# Side-chain swaps in a minibinder against a Bacteroidota flavin reductase family protein

The binder covered a surface of helices, loops and a short stretch of strand on its target, a flavin reductase family protein from Bacteroidota. This surface mixed lysines and arginines with other polar side chains, exposed backbone and a few hydrophobic residues. All structures and binding changes were computed by a predictive model, and none was measured in the laboratory.

Target sequence: MKEINPLELKLNIFDEIGKKGFLLASGNATNHNSMTVGWASIGYLWRKPMMFVYVRPQRYTYEFMEKNEYFSVNFFHEKYNDVLQLFGTKSGRDIDKMHPQKISPKFFENKVIFYNEAEMVFICRKVYIEDLKPENFFDKTFLKNYPLHDFHRIYYGEIETIFEP

Starting binder, 86 residues: GVSEERRRIIEEVIERLFEEAENDDGGEKAEYYANFGEETMYLFLSEVMEEFEANGLEFTDDDLALFQELYEEMYEEFIENYNRRR

Co-folded model of the target and the binder:
Amino acid sequence: MKEINPLELKLNIFDEIGKKGFLLASGNATNHNSMTVGWASIGYLWRKPMMFVYVRPQRYTYEFMEKNEYFSVNFFHEKYNDVLQLFGTKSGRDIDKMHPQKISPKFFENKVIFYNEAEMVFICRKVYIEDLKPENFFDKTFLKNYPLHDFHRIYYGEIETIFEP
Amino acid sequence: GVSEERRRIIEEVIERLFEEAENDDGGEKAEYYANFGEETMYLFLSEVMEEFEANGLEFTDDDLALFQELYEEMYEEFIENYNRRR
Repeated sequence: MKEINPLELKLNIFDEIGKKGFLLASGNATNHNSMTVGWASIGYLWRKPMMFVYVRPQRYTYEFMEKNEYFSVNFFHEKYNDVLQLFGTKSGRDIDKMHPQKISPKFFENKVIFYNEAEMVFICRKVYIEDLKPENFFDKTFLKNYPLHDFHRIYYGEIETIFEP
Repeated sequence: GVSEERRRIIEEVIERLFEEAENDDGGEKAEYYANFGEETMYLFLSEVMEEFEANGLEFTDDDLALFQELYEEMYEEFIENYNRRR
């Protein structure tokens, strides 16, 4: 495990997030879930490095995000794209994401699971939430993403640890 | 029941959107749909609901159930073809 200083982080977020996607995970060694996500933001707020993730309330992962203090963001080499496709297409309600093929959930320091095969892992502490509101959209064309009115909840995560497993 | 007209609208919109992605220069739409299948469903649903509105039809819970079934079937064909070409 190689810990990375946030100030030395080298990440093309538009490629890694918007094009390839990542696994958003929450929960512990005996009860956890994850999903493939293509929407996130990385920034600096309240003098802390921050990870912002967006989860619809109907997702199974939402239940884990709500009750757990920590979540992890897991970036993978393209050879794991079949796992990302599966986790971005099927819910943990319908398939067994606790015992996946090709990747190995590990528990980080009594905080949250991560995946040993990830190229880079962000361990994030949930510190704030905000819901997207339809009345706040200046560009209403983005409302096409919400035909069922299930607007994303934004989870504000303080990045506590960045590492390469 | 869902009428034959409603079923046809759903099928034709889904077919068109996947065909557009498969014909997209650079392959960016196809790659997105392949990587984010559940999120893609919402975009397709929005397009279907707009088409229902354009035809003066109210989109019902039965229509939603049929959409989800057809999307899953047609997505499986799409993803199989996409993965074969890689």

Each step applied several swaps together to the best design so far.

Step 1. The swaps were E to R at position 31 and E to D at position 38. Binder E31, in helix 2, lay against target K19, while E38, in helix 3, formed a salt bridge with target R59 and touched G88, T89 and S91. Predicted binding was stronger, and both swaps were kept. Binder R31 stayed beside target K19 despite their like charges, and D38 retained target G88 and T89 but lost R59 and S91. These contacts did not explain the gain.

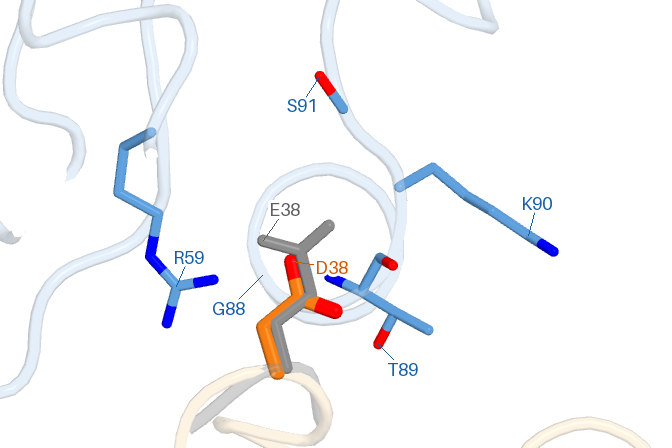
The swap of E to D at position 38, with the old side chain in gray, the new one in orange and target residues including R59, G88 and T89 in blue. Throughout, dashed lines are the polar contacts of just the one model drawn; the text goes by what most predictions agree on, which may be fewer bonds.

Step 2. This step combined M for the helix 2 asparagine (N to M at position 35) with Y to H at position 42 and I to L at position 79. Binder N35 had hydrogen-bonded to target K19 and N81, Y42 had met target R56, Q58, P147, L148 and D150, and I79 had rested on target Q85. The set was predicted to strengthen binding and was carried forward. Binder M35 lay against target L84 and Q85, H42 hydrogen-bonded to target R56 and D150, and L79 stayed on target Q85. Binder D38 left target G88 and T89 and paired with R56. Histidine can donate and accept hydrogen bonds, which may have suited its charged neighbours, but no swap was tested alone.

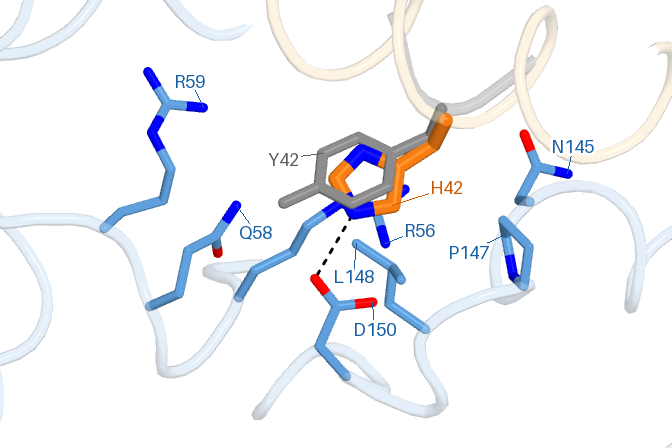
The swap of Y to H at position 42, among target R56, Q58, P147 and D150.

Step 3. The swaps were R to I at position 31, E to M at position 39, E to P at position 50 and Y to Q at position 82. Binder E39 and E50 had formed salt bridges with target R56 and K144, respectively, whereas R31 and Y82 only grazed the target. Predicted binding was far weaker, and the variant was discarded. It could not be placed reliably on the target, but removing two paired acids and putting proline into helix 3 were plausible causes.

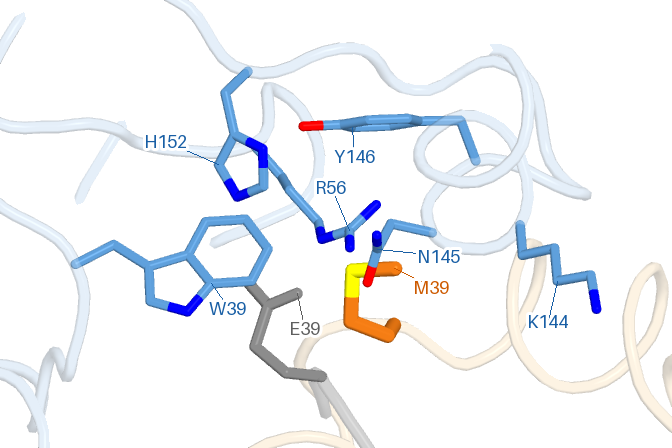
The swap of E to M at position 39, overlaid on the earlier pose, with target W39, R56 and H152.

Step 4. Next came L to I at position 45, S to W at position 46 and E to Y at position 76. Binder L45 had covered target P147 and L148, S46 had hydrogen-bonded to the backbone of target K144, and E76 had paired with target K90. The swaps were predicted to weaken binding and were dropped. The new side chains still met those neighbours, but the hydrogen bond and salt bridge were gone, and binder D38 lost its bridges to target R56 and R59. Aromatic bulk apparently did not make up for the polar contacts.

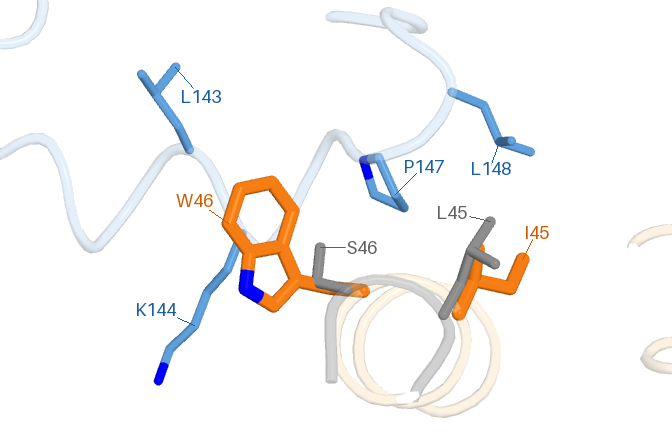
The swaps of S to W at position 46 and L to I at position 45, beside target K144, P147 and L148.

Step 5. Helix 3 received E to R at position 39 and L to P at position 43. Binder E39 had engaged target W39, R56 and H152, while L43 brushed target K144 and N145. Predicted binding was weaker, so neither swap was kept. Binder R39 lay against target V37 and W39 without the bonds to R56 and H152. A positive charge near target R56 was probably unfavorable, and proline may have strained the helix.

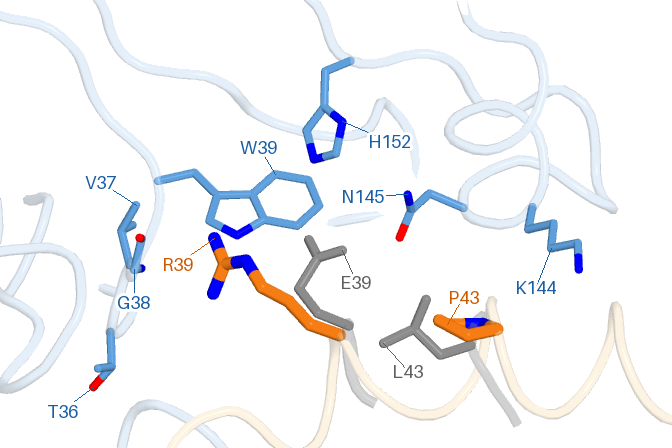
The swaps of E to R at position 39 and L to P at position 43, with target V37, W39, K144 and N145.

Step 6. The swaps were A to H at position 34, D to T at position 38 and E to S at position 39. Binder A34 had skimmed target Q85 and T89, D38 had bridged target R56 and R59, and E39 had also paired with target R56. Predicted binding fell sharply, and the set was rejected. Binder H34 reached target Q85, T38 touched target R59 and G88, and S39 found no stable partner. Removing both acids beside the arginines was the likeliest cause.

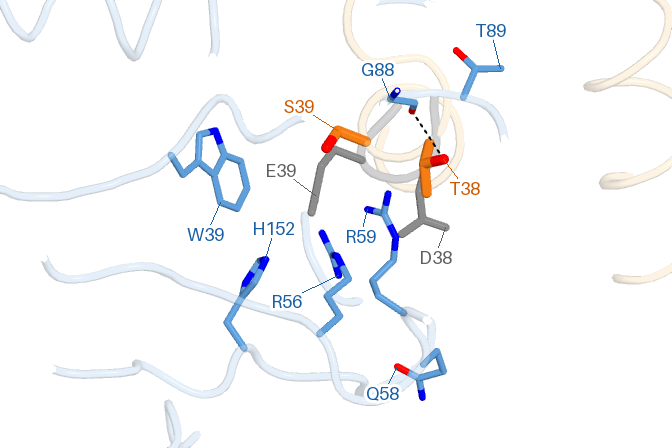
The swaps of D to T at position 38 and E to S at position 39, near target R56, R59, G88 and H152.

Step 7. Here D to T at position 38 was paired with L to F at position 64. Binder D38 had held target R56, Q58 and R59, and L64, in helix 4, had touched target L148. The pair was predicted to weaken binding and was not retained. Binder T38 hydrogen-bonded to the backbone of target G88, F64 stayed on target L148, and E39 gained a salt bridge with target R59. That remaining acid may explain why the loss was smaller than in step 6.

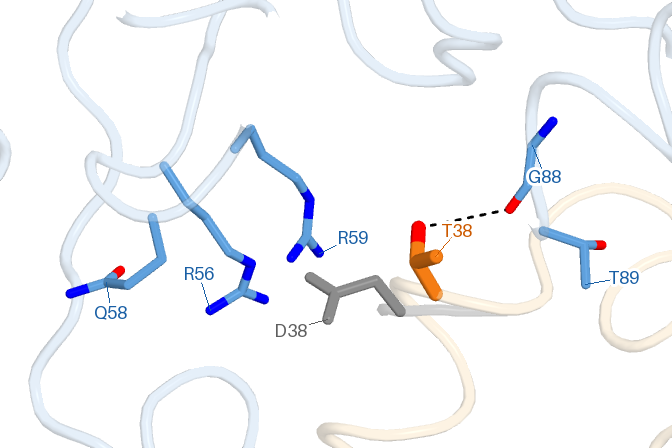
The swap of D to T at position 38, with target R56, Q58, R59, G88 and T89.

Step 8. The swaps were G to Y at position 37, L to A at position 45, L to K at position 64 and Y to H at position 75. Binder G37 had shared a backbone hydrogen bond with target G88, both leucines had met target L148, and Y75 had rested on target T89. Predicted binding was essentially unchanged, and the best design so far stood. Binder Y37 kept the backbone bond and reached target T89 as H75 drew away. Binder A45 touched only target P147, while K64 and M41 covered target L148. Gains and losses may have cancelled.

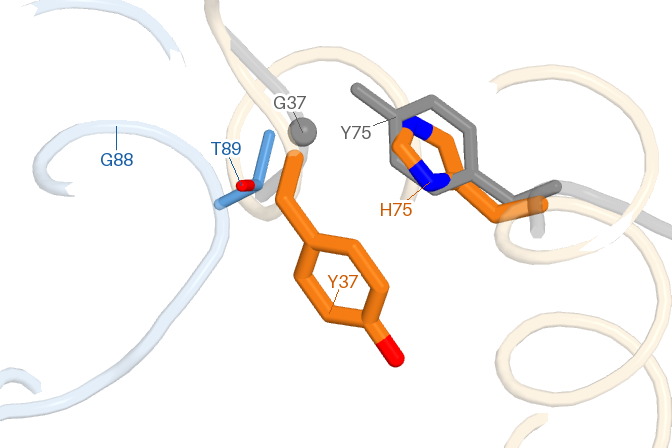
The swaps of G to Y at position 37 and Y to H at position 75, beside target G88 and T89.

Step 9. This variant carried R to L at position 31 and E to R at position 50. Binder R31 had grazed target K19, and E50 had paired with target K144. Predicted binding was weaker, and the swaps were dropped. Binder L31 remained peripheral, R50 made no lasting contact, and D38 lost both salt bridges. Repulsion between binder R50 and target K144 may have contributed.

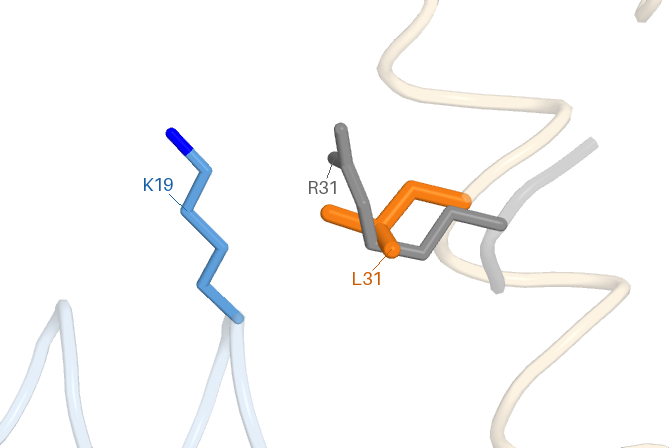
The swap of R to L at position 31, next to target K19.

Step 10. The swaps were M to I at position 49, E to T at position 50 and N to S at position 83. The old residues had met target P147, K144 and Q85, respectively. Predicted binding stayed about the same, and the variant was not adopted. Binder I49 and S83 scarcely reached their partners, and T50 had none, suggesting that these contacts, including the salt bridge, were dispensable.

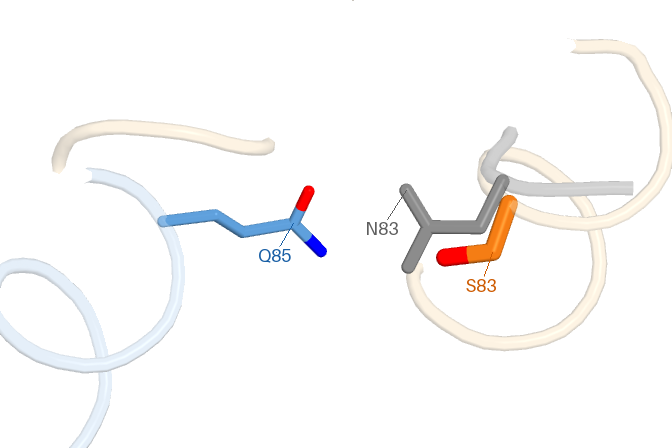
The swap of N to S at position 83, next to target Q85.

Step 11. Next were M to T at position 35 and N to H at position 83. Binder M35 had lain against target L84 and Q85, and N83 had hydrogen-bonded to that glutamine. With predicted binding little changed, the best design so far was retained. Binder T35 now hydrogen-bonded to target Q85 while H83 only brushed it, so one polar contact may have replaced another.

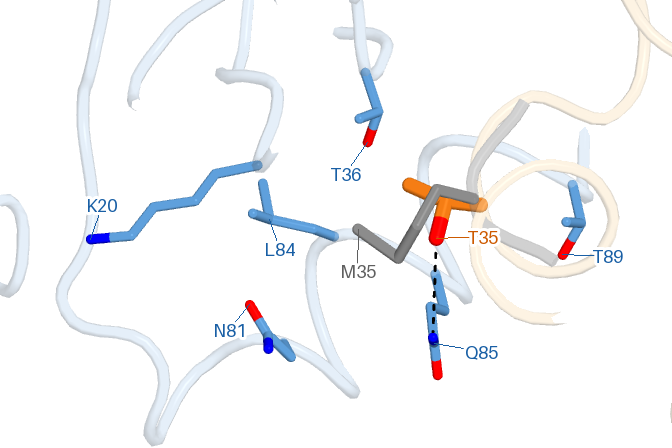
The swap of M to T at position 35, near target N81, L84 and Q85.

Step 12. The swaps were E to R at position 28, L to V at position 43, L to M at position 79 and Y to F at position 82. Binder E28 had paired with target K19, L79 had rested on target Q85, and the other two made only glancing contacts. The set was predicted to weaken binding and was discarded. Binder R28 lost target K19, while the other new residues kept similar contacts. The charge reversal may have mattered, as may the loss of binder D38's bridge to target R56.

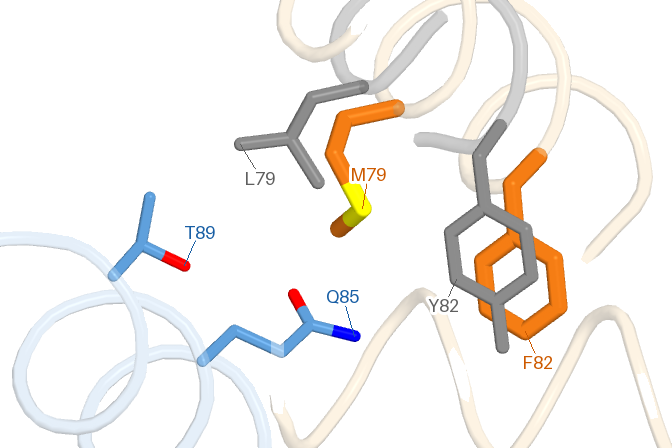
The swaps of L to M at position 79 and Y to F at position 82, with target Q85 and T89.

Step 13. Helix 4 received Y to F at position 75 and L to F at position 79, where the old residues had touched target T89 and Q85, respectively. Predicted binding was weaker, and neither swap was kept. Both phenylalanines retained those partners, but binder D38 exchanged target R56 and R59 for G88 and T89. The cost may therefore have been indirect.

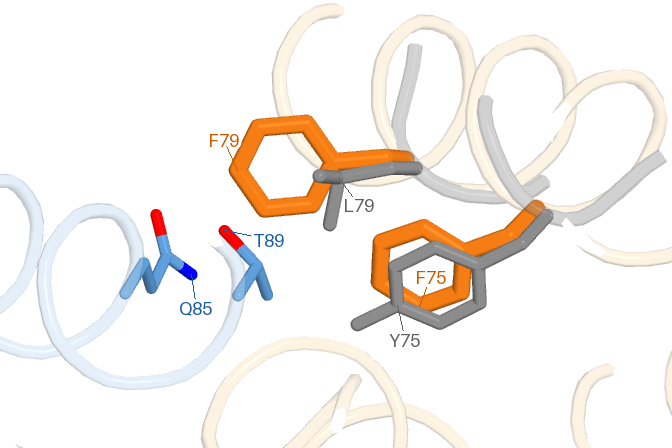
The swaps of L to F at position 79 and Y to F at position 75, with target Q85 and T89.

Step 14. The swaps were E to R at position 11, F to Y at position 36, G to A at position 37 and Q to R at position 68. Binder F36, in a loop, had covered target G21, T36, V37 and G38, and binder G37 had bonded to the backbone of target G88. The other two had no stable contacts. Predicted binding was stronger, and this became the best design so far. Binder Y36 stayed on target T36, V37 and G38, A37 kept the backbone bond, R68 grazed target L148, and R11 remained unengaged. Binder A37 and L79 both gained contact with target T89, so closer packing there may have helped, although the swaps were not separated.

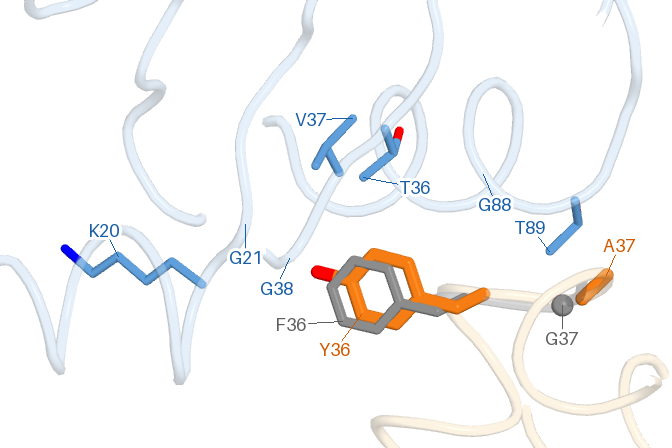
The swaps of F to Y at position 36 and G to A at position 37, with target T36, V37, G38, G88 and T89.

Step 15. This step joined A to N at position 34 with L to Q at position 64. Binder A34 had skimmed target Q85 and T89, and L64 had lain against target L148. Predicted binding was far weaker, and the pair was rejected. The binder shifted: its N34 hydrogen-bonded to the backbone of target I17, its Y36 moved onto target N81, L84 and Q85, and its Q64 hardly reached target L148. The displacement probably caused the loss, but either swap could have triggered it.

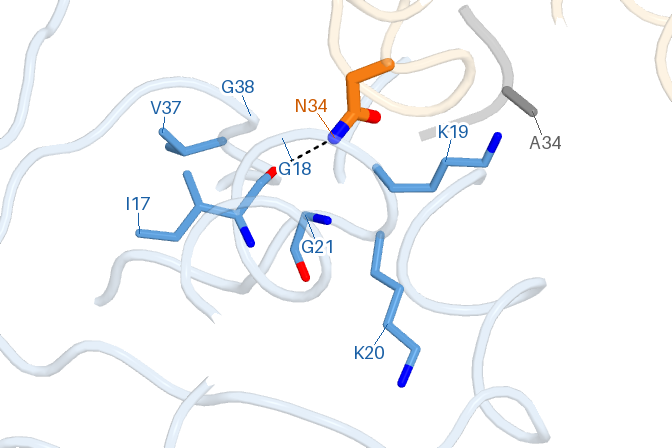
The swap of A to N at position 34, with the old binder overlaid on the new pose, near target I17 and G38.

Step 16. The swaps were R to Y at position 31, A to Q at position 34 and Y to F at position 36. Binder R31 had hydrogen-bonded to the backbone of target K19, A34 had grazed target Q85 and T89, and Y36 had covered target T36, V37 and G38. Predicted binding was comparable, and the swaps were not carried forward. Binder Y31 bonded to the backbone of target K20, Q34 bonded to target Q85, and F36 kept the ring's contacts. The hydroxyl at position 36 thus appeared inessential, at least in this combination.

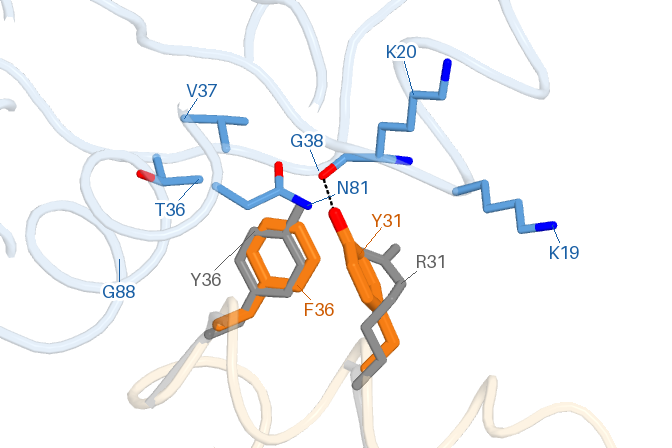
The swaps of Y to F at position 36 and R to Y at position 31, with target K19, K20, T36, V37 and G38.

The best design overall came from step 14 and carried the swaps of steps 1, 2 and 14. Its interface was modelled with confidence, and its predicted binding was far stronger than that of the starting binder.

Final binder: GVSEERRRIIREVIERLFEEAENDDGGEKARYYAMYADETMHLFLSEVMEEFEANGLEFTDDDLALFRELYEEMYEEFLENYNRRR

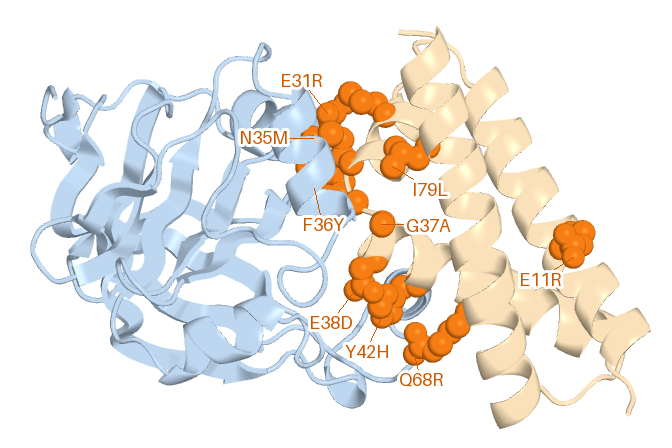
The whole final complex, with the target in pale blue, the binder in pale orange and side chains that differ from the start as orange spheres.

The predictions favored a binder whose helix 3 met target R56 and R59 with acids at positions 38 and 39, with a histidine at 42 linking target R56 and D150. Around this core, the favored binder had an aromatic ring at 36 over the target strand, and alanine at 37, bonded through its backbone to target G88 and resting on T89. Its M35, Y75 and L79 covered target L84, Q85 and T89, its L45 and L64 covered the target's P147 and L148 loop, and its S46 and E76 made polar contacts with target K144 and K90. Binder positions 31, 35, 49, 50 and 83 tolerated some variation.

Because swaps always came in groups, individual preferences remained inferences. The predictions most clearly disfavored removing the acids at binder positions 38 and 39. They also went against sets that put proline in helix 3, arginine at 28, 39 or 50, large aromatics at 46, 76 or 79, or asparagine at 34 together with glutamine at 64.